Biochemist: How does a binder grip a site where oily side chains, which favour burial, lie among charged ones that favour water? That is the problem posed by large ribosomal subunit protein uL23 from Eubacteriales.

The target sequence is: MKAAQDIILKPIITEKSMDFLPLGKYTFKVAKDANKLEIAKAVEELFDVQVEKVHTMNCRGRVKRVGRYVGKTADWKKAIVTVSKDPKPGKDGKKRKSTIEFFDGMY

The starting nanobody is: EVQLVESGGGVVQPGGSLRLSCAASGFTVSDEWMYWYRQAAGIERELIASIYRDGDTDYVDSVKGRFTISRDNSENTMYLQMNSLRAEDTGLYYCTAFVLRRSGSKSRLKQYWGQGTLVTVSS

Backbone model:
Amino acid sequence: MKAAQDIILKPIITEKSMDFLPLGKYTFKVAKDANKLEIAKAVEELFDVQVEKVHTMNCRGRVKRVGRYVGKTADWKKAIVTVSKDPKPGKDGKKRKSTIEFFDGMY
Amino acid sequence: EVQLVESGGGVVQPGGSLRLSCAASGFTVSDEWMYWYRQAAGIERELIASIYRDGDTDYVDSVKGRFTISRDNSENTMYLQMNSLRAEDTGLYYCTAFVLRRSGSKSRLKQYWGQGTLVTVSS
């Protein structure tokens, strides 16, 4: 069983992904072998939210410099996760969040 | 217990440099997502730089090329090197981390903040 923190690798913060925040859509770099169900459960676990939808995309690596070396980064998977604005209580009956807070202040 | 303590703030002239430190305890800095935020008077906090478990970093456009986020695992400390400082960079600088906490069989990211260190850029 893959740990949630090993599925959700980092938030993706770009002008385009920032435009999705008011719609409750959050973009992440995710483990290459993770499927939509695993991604949804990982986000719900880490951030205490209800996920309504996951859309995934395979992305090609980029050219970058490391010292005097020029190479291409590995291909990676991106996920756009739609979070409920009106979440139901979790399995433990506790209130869940309607936003992922660390994206706040990015705009 | 998780604690974050910022230091290195001060008064500097425009064009000058400062290095901020964020000393961490209760977790290992290389294991978590860590960030620098700043807050000018009367304005909400804004994210300025981030560093992740794999060493990847992100910056907002207003600081790209001028600020560098880094960490030293042997000192368990995150840094923000600020070069070419401008009056607009004046503010209270906070470090923050999302630290993985277990609750039963589940893991949650919990956010912790430092108290902030003041940077003043004045002519």
């Amino acid at each position: 069983m893959k740990a949630a923190q090993d599925i959700i690798l980092k938030p993706i913060i770009t002008e385009k992904s920032m435009d999705f925040l008011p719609l409750g859509k959050y973009t992440f770099k995710v483990a290459k072998d993770a499927n939509k169900l695993e991604i949804a459960k990982a986000v719900e676990e880490l951030f205490d939210v209800q996920v309504e939808k996951v859309h995934t995309m395979n992305c090609r690596g980029r050219v970058k410099r490391v010292g005097r070396y020029v190479g291409k980064t590995a291909d990676w998977k991106k996920a756009i996760v739609t979070v409920s604005k009106d979440p139901k209580p979790g399995k433990d009956g506790k209130k869940r969040k309607s936003t992922i807070e660390f994206f706040d202040g990015m705009y | 217990e998780v604690q974050l303590v910022e230091s290195g703030g001060g008064v500097v002239q425009p064009g000058g440099s400062l290095r901020l430190s964020c000393a961490a305890s209760g977790f290992t800095v290389s294991d978590e997502w860590m960030y620098w935020y700043r807050q000018a008077a009367g304005i909400e906090r804004e994210l300025i730089a981030s560093i992740y478990r794999d060493g990847d970093t992100d910056y907002v456009d207003s600081v790209k090329g001028r600020f560098t986020i880094s960490r030293d695992n042997s000192e368990n400390t995150m840094y923000l090197q600020m070069n070419s400082l401008r009056a607009e960079d004046t503010g209270l600088y906070y470090c923050t981390a999302f630290v993985l906490r277990r609750s039963g069989s589940k893991s949650r990211l919990k956010q912790y903040w430092g108290q902030g260190t003041l940077v003043t850029v004045s002519s």

Structural biologist: The structures and binding effects here, however plausible, are only computed predictions. Numbering is sequential along each chain, with no antibody scheme. Each round mutates the template, meaning the best nanobody so far, and is judged against it.

Biochemist: What verdict would you give L100→N, S105→R and S107→I in CDR3?

Structural biologist: Unfavourable; predicted binding goes down. In the template, L100 rests against target Q5, S105 grazes target E45, and the S107 backbone hydrogen-bonds to that glutamate. The variant cannot be placed reliably, so the cause is unresolved.

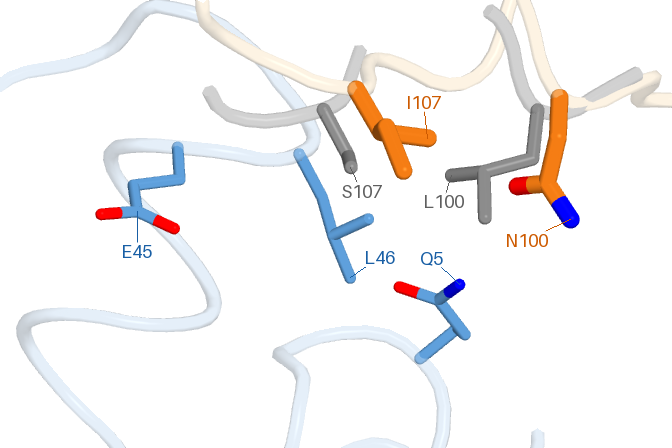
S107→I and L100→N near target Q5, E45 and L46, with old side chains gray, new ones orange and target residues blue. Here and below, any dashes link polar atoms that lie close in one sampled model; the discussion ignores those that don't recur across predictions.

Biochemist: Hypothetically, would R108→V make binding worse or better?

Structural biologist: Worse, by prediction. This CDR3 arginine hydrogen-bonds to the backbone of target E45 and forms a salt bridge with target D48. Valine's position is uncertain, but its side chain can do neither, which probably explains the loss.

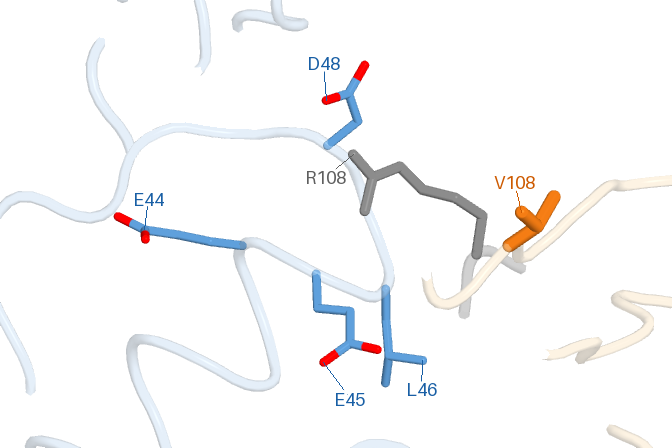
R108→V, overlaid on the template pose, near target E45 and D48.

Biochemist: Does R53→Y in CDR2 hurt binding?

Structural biologist: Yes, it is predicted to. R53 hydrogen-bonds to the backbone of target Q5 and pairs with target D6. Losing the positive charge may matter, though there is no dependable structure to show what tyrosine does.

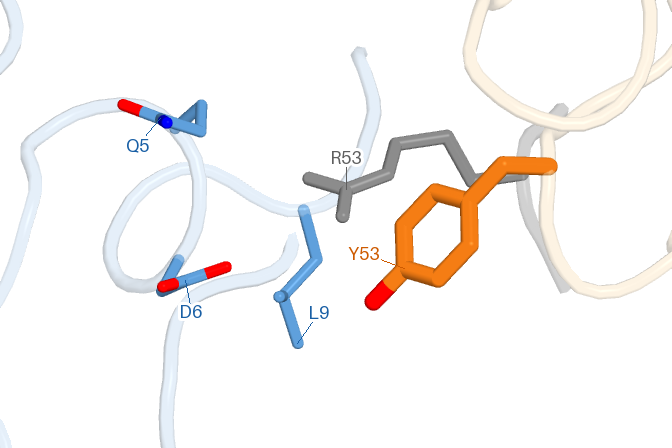
R53→Y, overlaid on the template pose, near target Q5 and D6.

Biochemist: How do you rate W33→D, Y52→M and L100→T?

Structural biologist: Most likely harmful to modelled binding. W33 in CDR1 lies against target I8, L9, K10, P11, F47 and F102, and bonds to the L9 backbone. Y52 in CDR2 meets target K10 and P11, and L100 meets target Q5. Aspartate seems ill suited to the tryptophan's largely nonpolar seat, but the new contacts are unclear and no mutation is isolated.

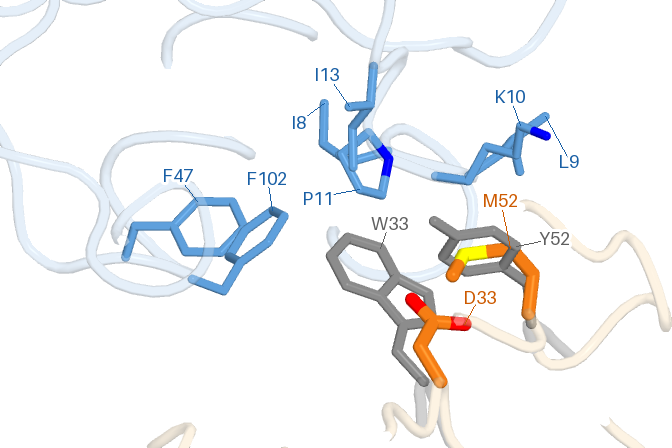
W33→D and Y52→M, overlaid on the template pose, near target L9, K10, P11 and F47.

Biochemist: Do L100→D, K106→Y and L109→Y give stronger binding than the template?

Structural biologist: No, computed binding weakens. Within CDR3, L100 touches target Q5, K106 skims target E45, and L109 nestles against target L46 and F47, bonding backbone to backbone with L46. With the variant's placement uncertain, the contacts identify no culprit.

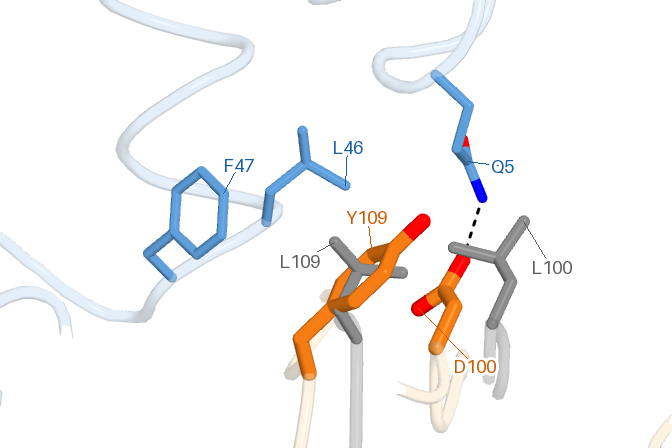
L109→Y and L100→D near target Q5, L46 and F47.

Biochemist: With D58→Y in CDR2, is binding tightened or loosened?

Structural biologist: Greatly tightened, by the look of the prediction. Aspartate's salt bridge to target K10 gives way to a ring lying on target I13, while binder D54 picks up a bridge to K10. The binder apparently covers more hydrophobic surface while keeping the lysine paired. This becomes the template.

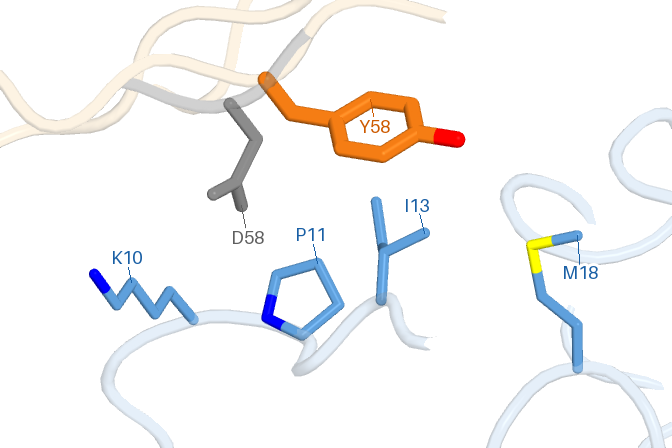
D58→Y near target K10, I13 and M18.

Biochemist: What is your verdict on Y58→S?

Structural biologist: Unfavourable; expected binding falls. Serine makes no lasting target contact, and binder D54 loses its bridge, although framework L47 now reaches target I13. This suggests that tyrosine's bulk contributes something beyond removing the aspartate.

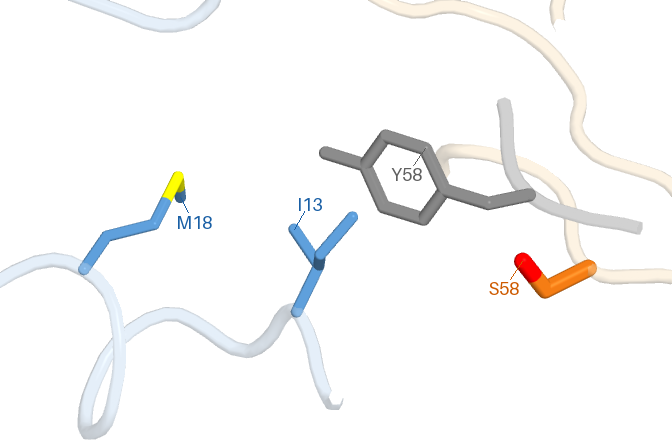
Y58→S near target I13 and M18.

Biochemist: Would S50→W, F98→L and R108→N make binding worse or better?

Structural biologist: Far worse, as modelled. S50 in CDR2 only brushes target I13, F98 in CDR3 leans on target F102, and R108 holds target E45 and D48. Crowding by tryptophan and the lost charge could both contribute, but no trustworthy arrangement emerges.

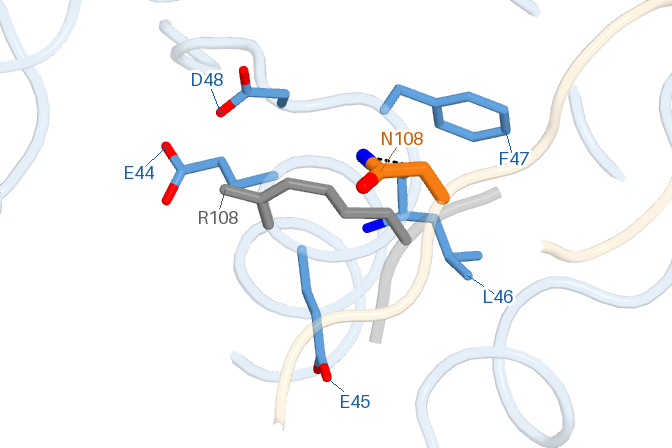
R108→N near target E45, L46 and D48.

Biochemist: Do D54→Y and L100→H hurt binding?

Structural biologist: Yes, severely, in the prediction. Tyrosine cannot replace the CDR2 aspartate's salt bridge to target K10, and histidine replaces the leucine beside target Q5. Neither new side chain is confidently located, and either could be responsible.

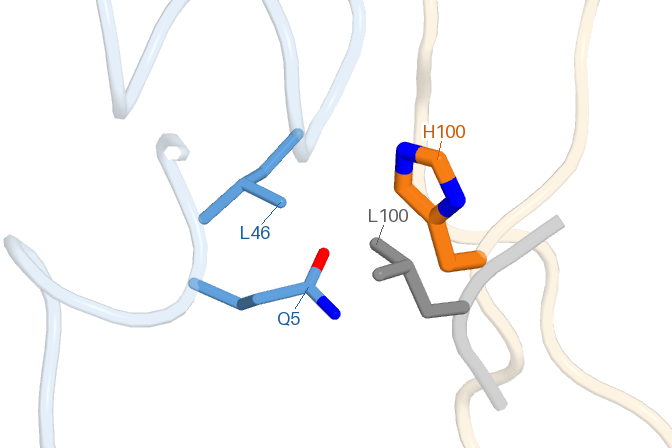
L100→H near target Q5 and L46.

Biochemist: How would you rate Y52→H?

Structural biologist: Very harmful, the prediction suggests. Tyrosine lies across target K10 and P11. Histidine's smaller, more polar ring may cover the proline and the lysine's hydrocarbon stem poorly, though its actual position is unresolved.

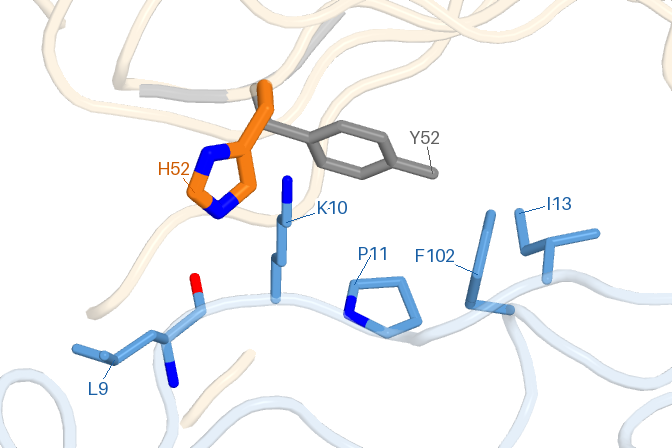
Y52→H, overlaid on the template pose, near target K10 and P11.

Biochemist: Do W33→V, R53→L and Y58→M strengthen binding?

Structural biologist: No, predicted binding weakens sharply. They remove the broad tryptophan surface around target L9 and P11, the arginine's bond to target Q5, and the ring on target I13. The variant has no reliable fit, and these losses cannot be separated.

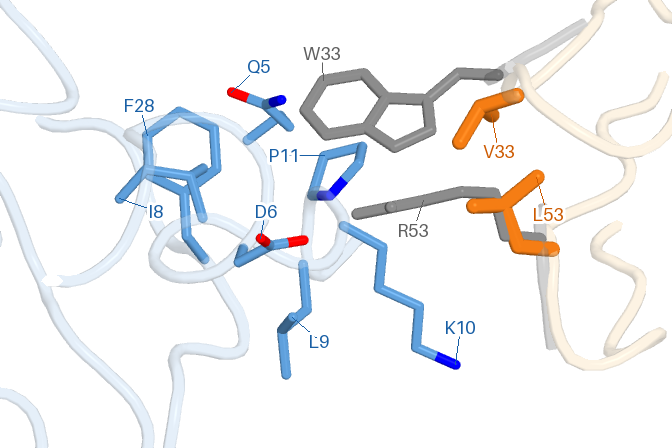
W33→V and R53→L, overlaid on the template pose, near target Q5, L9 and P11.

Biochemist: With R108→N alone, is binding tightened or loosened?

Structural biologist: Loosened, going by the model. Asparagine settles against target L46, giving up the bond to target E45 and the bridge to target D48. It seems to lack both the reach and the charge.

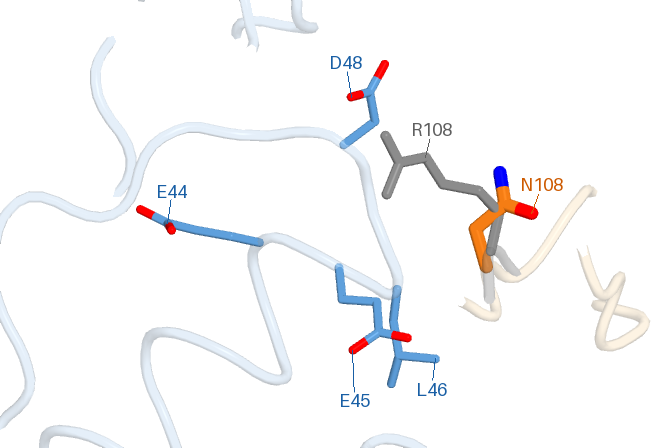
R108→N near target E45, L46 and D48.

Biochemist: And the verdict on R108→K?

Structural biologist: Unfavourable; computed binding drops. Lysine keeps the bridge to target D48 but loses arginine's packing and its bond to target E45. Framework Y37 also loses a hydrogen bond to the backbone of target F102. Charge alone appears insufficient; arginine's flat guanidinium group can serve several partners at once.

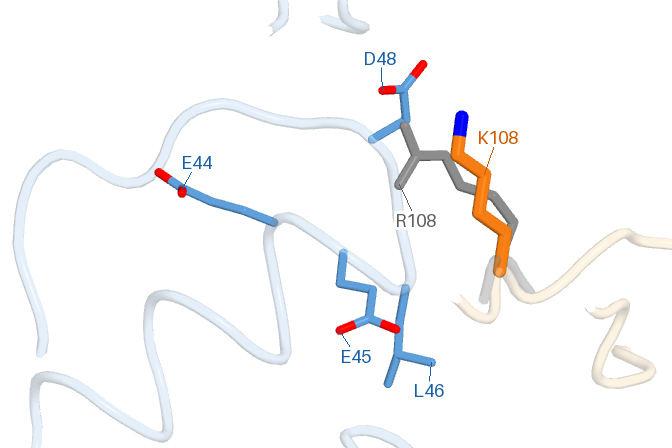
R108→K near target E45 and D48.

Biochemist: Would R53→N with R108→K be worse or better?

Structural biologist: Much worse for predicted binding. The arginines bond to the target backbone at Q5 and E45 respectively, and their replacements cannot be placed with confidence. The drop exceeds that from lysine alone, suggesting R53→N adds a cost.

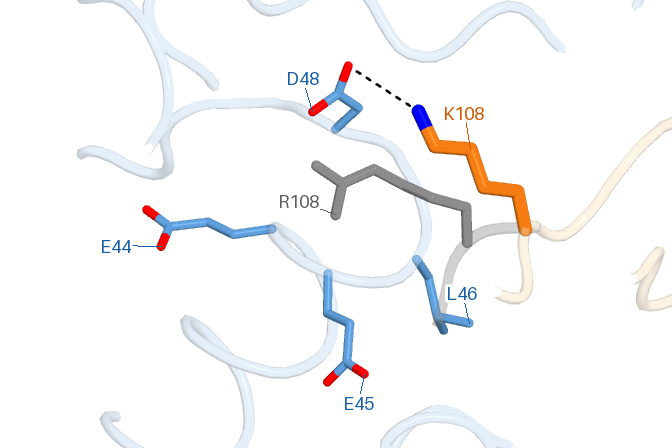
R108→K near target E44, E45 and D48.

Biochemist: Does R53→F with R108→N hurt binding?

Structural biologist: Yes, the expected loss is large, beyond that of R108→N alone. The geometry is uncertain, but phenylalanine's ring cannot donate the hydrogen bond to target Q5, which may compound the loss around target D48.

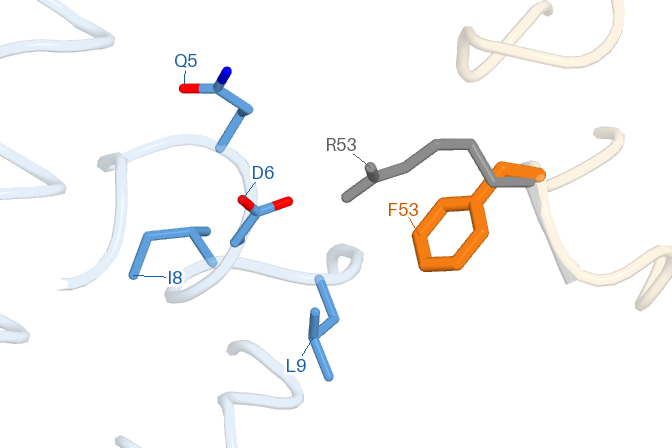
R53→F, overlaid on the template pose, near target Q5 and D6.

Biochemist: How do you rate F98→L with L109→Y?

Structural biologist: Most likely beneficial to modelled binding, and both join the template. L98 still meets target F102, while Y109 keeps the backbone bond and the packing at target L46 and F47. Binder W33 loses touch with target I8. These contacts don't explain the gain. Each mutation appeared in an unfavourable combination earlier, so a group's result need not apply to its members.

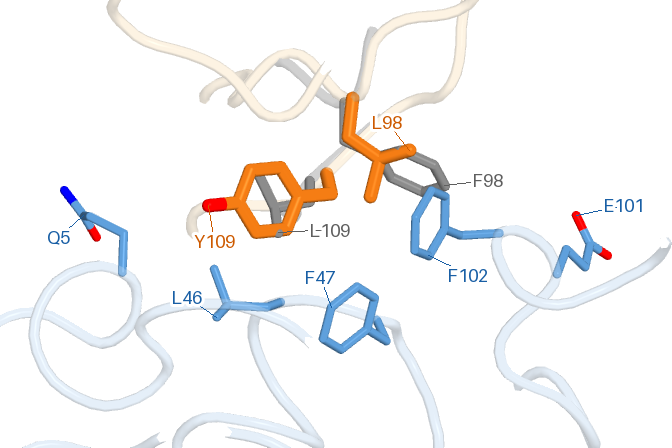
L109→Y and F98→L near target L46, F47 and F102.

Biochemist: Do L98→V, S105→G and K106→V bring stronger binding than that template?

Structural biologist: Yes, stronger binding is predicted, and all three are carried forward. V98 stays against target F102. G105, like the serine, only grazes target E45, and V106 touches it less than lysine did. Elsewhere, binder W33, Y35 and Y37 gain contact with target F102, M106 and G105 respectively. Smaller CDR3 side chains may let that face settle closer, though no single mutation can take credit.

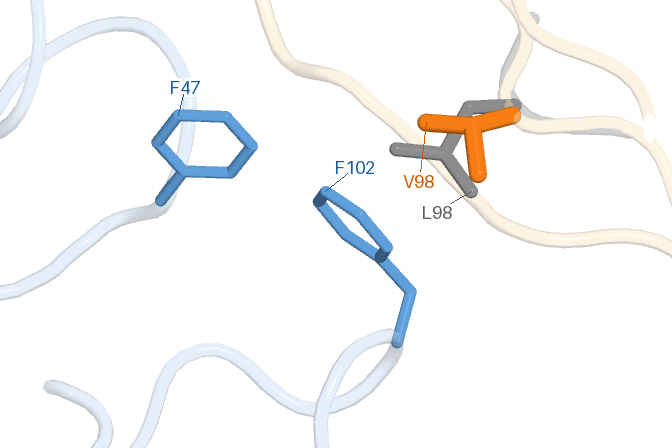
L98→V near target F47 and F102.

Biochemist: With Y35→R, Y52→F and Y58→F, is binding tightened or loosened?

Structural biologist: Loosened, as predicted here. In CDR1, R35 keeps touching target F102 and bonds to its backbone, but leaves target M106. F52 retains target P11 but loses K10, while F58 adds target M18 to I13. Binder W33 also loses target L9, hydrogen bond included, and F47, which may outweigh the additions.

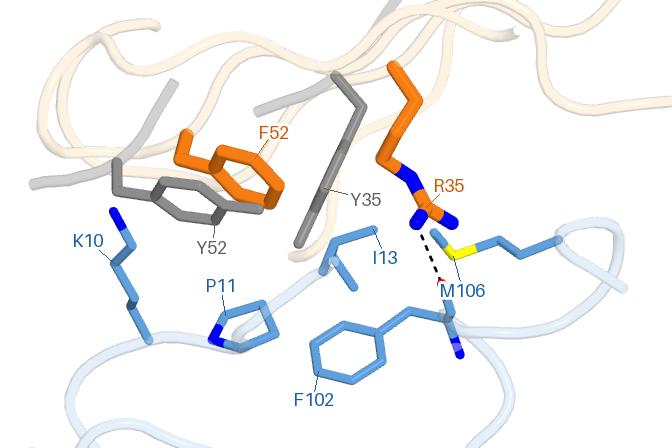
Y35→R and Y52→F near target K10, P11, F102 and M106.

Biochemist: What verdict would you give Y52→V?

Structural biologist: Very unfavourable; predicted binding falls steeply. Valine still touches target K10 and P11, but binder W33 loses its bond and packing with target L9, and binder Y35 trades target F102 for I13. New contacts from binder Y37 to target D104 and binder D54 to target K10 don't compensate. The tyrosine probably helps seat its neighbours.

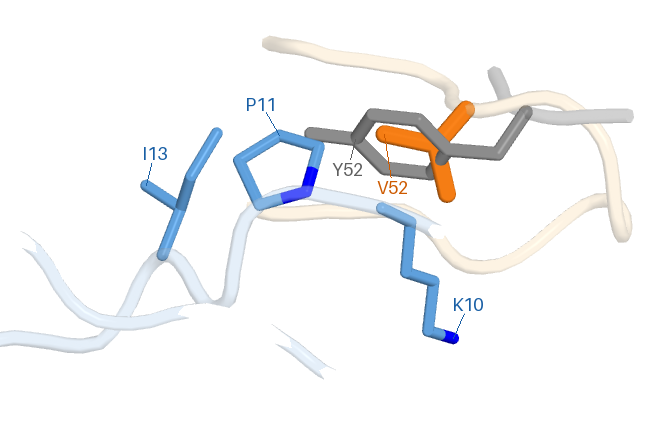
Y52→V near target K10, P11 and I13.

Biochemist: Which design ranks best overall?

Structural biologist: The one carrying D58→Y, F98→V, S105→G, K106→V and L109→Y, which is predicted to bind far better than the start, with a confidently modelled interface.

Its sequence is: EVQLVESGGGVVQPGGSLRLSCAASGFTVSDEWMYWYRQAAGIERELIASIYRDGDTYYVDSVKGRFTISRDNSENTMYLQMNSLRAEDTGLYYCTAVVLRRSGGVSRYKQYWGQGTLVTVSS

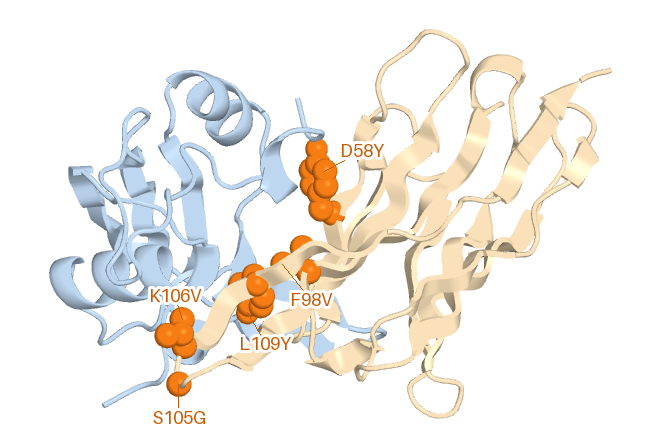
The final complex, with the target pale blue, the binder pale orange and side chains that differ from the start as orange spheres.

Biochemist: So what does this target want from a binder?

Structural biologist: The predictions favour an aromatic core: binder W33 and Y52 over target L9 to P11, and binder Y58 on target I13. Around it they favour matched polar groups, with binder D54 and D56 pairing with target K10, and arginine specifically at binder 108 for target E45 and D48. Binder R53 seems worth keeping, although it shows no steady contact in the final complex.

In CDR3, they favour a compact hydrophobic residue at 98 against target F102, tyrosine at 109 against target L46 and F47, and small residues at 105 and 106, all supported only in combination. They argue against shrinking the rings at 52 and 58, replacing the arginines at 53 and 108, or unseating binder W33 from the target backbone.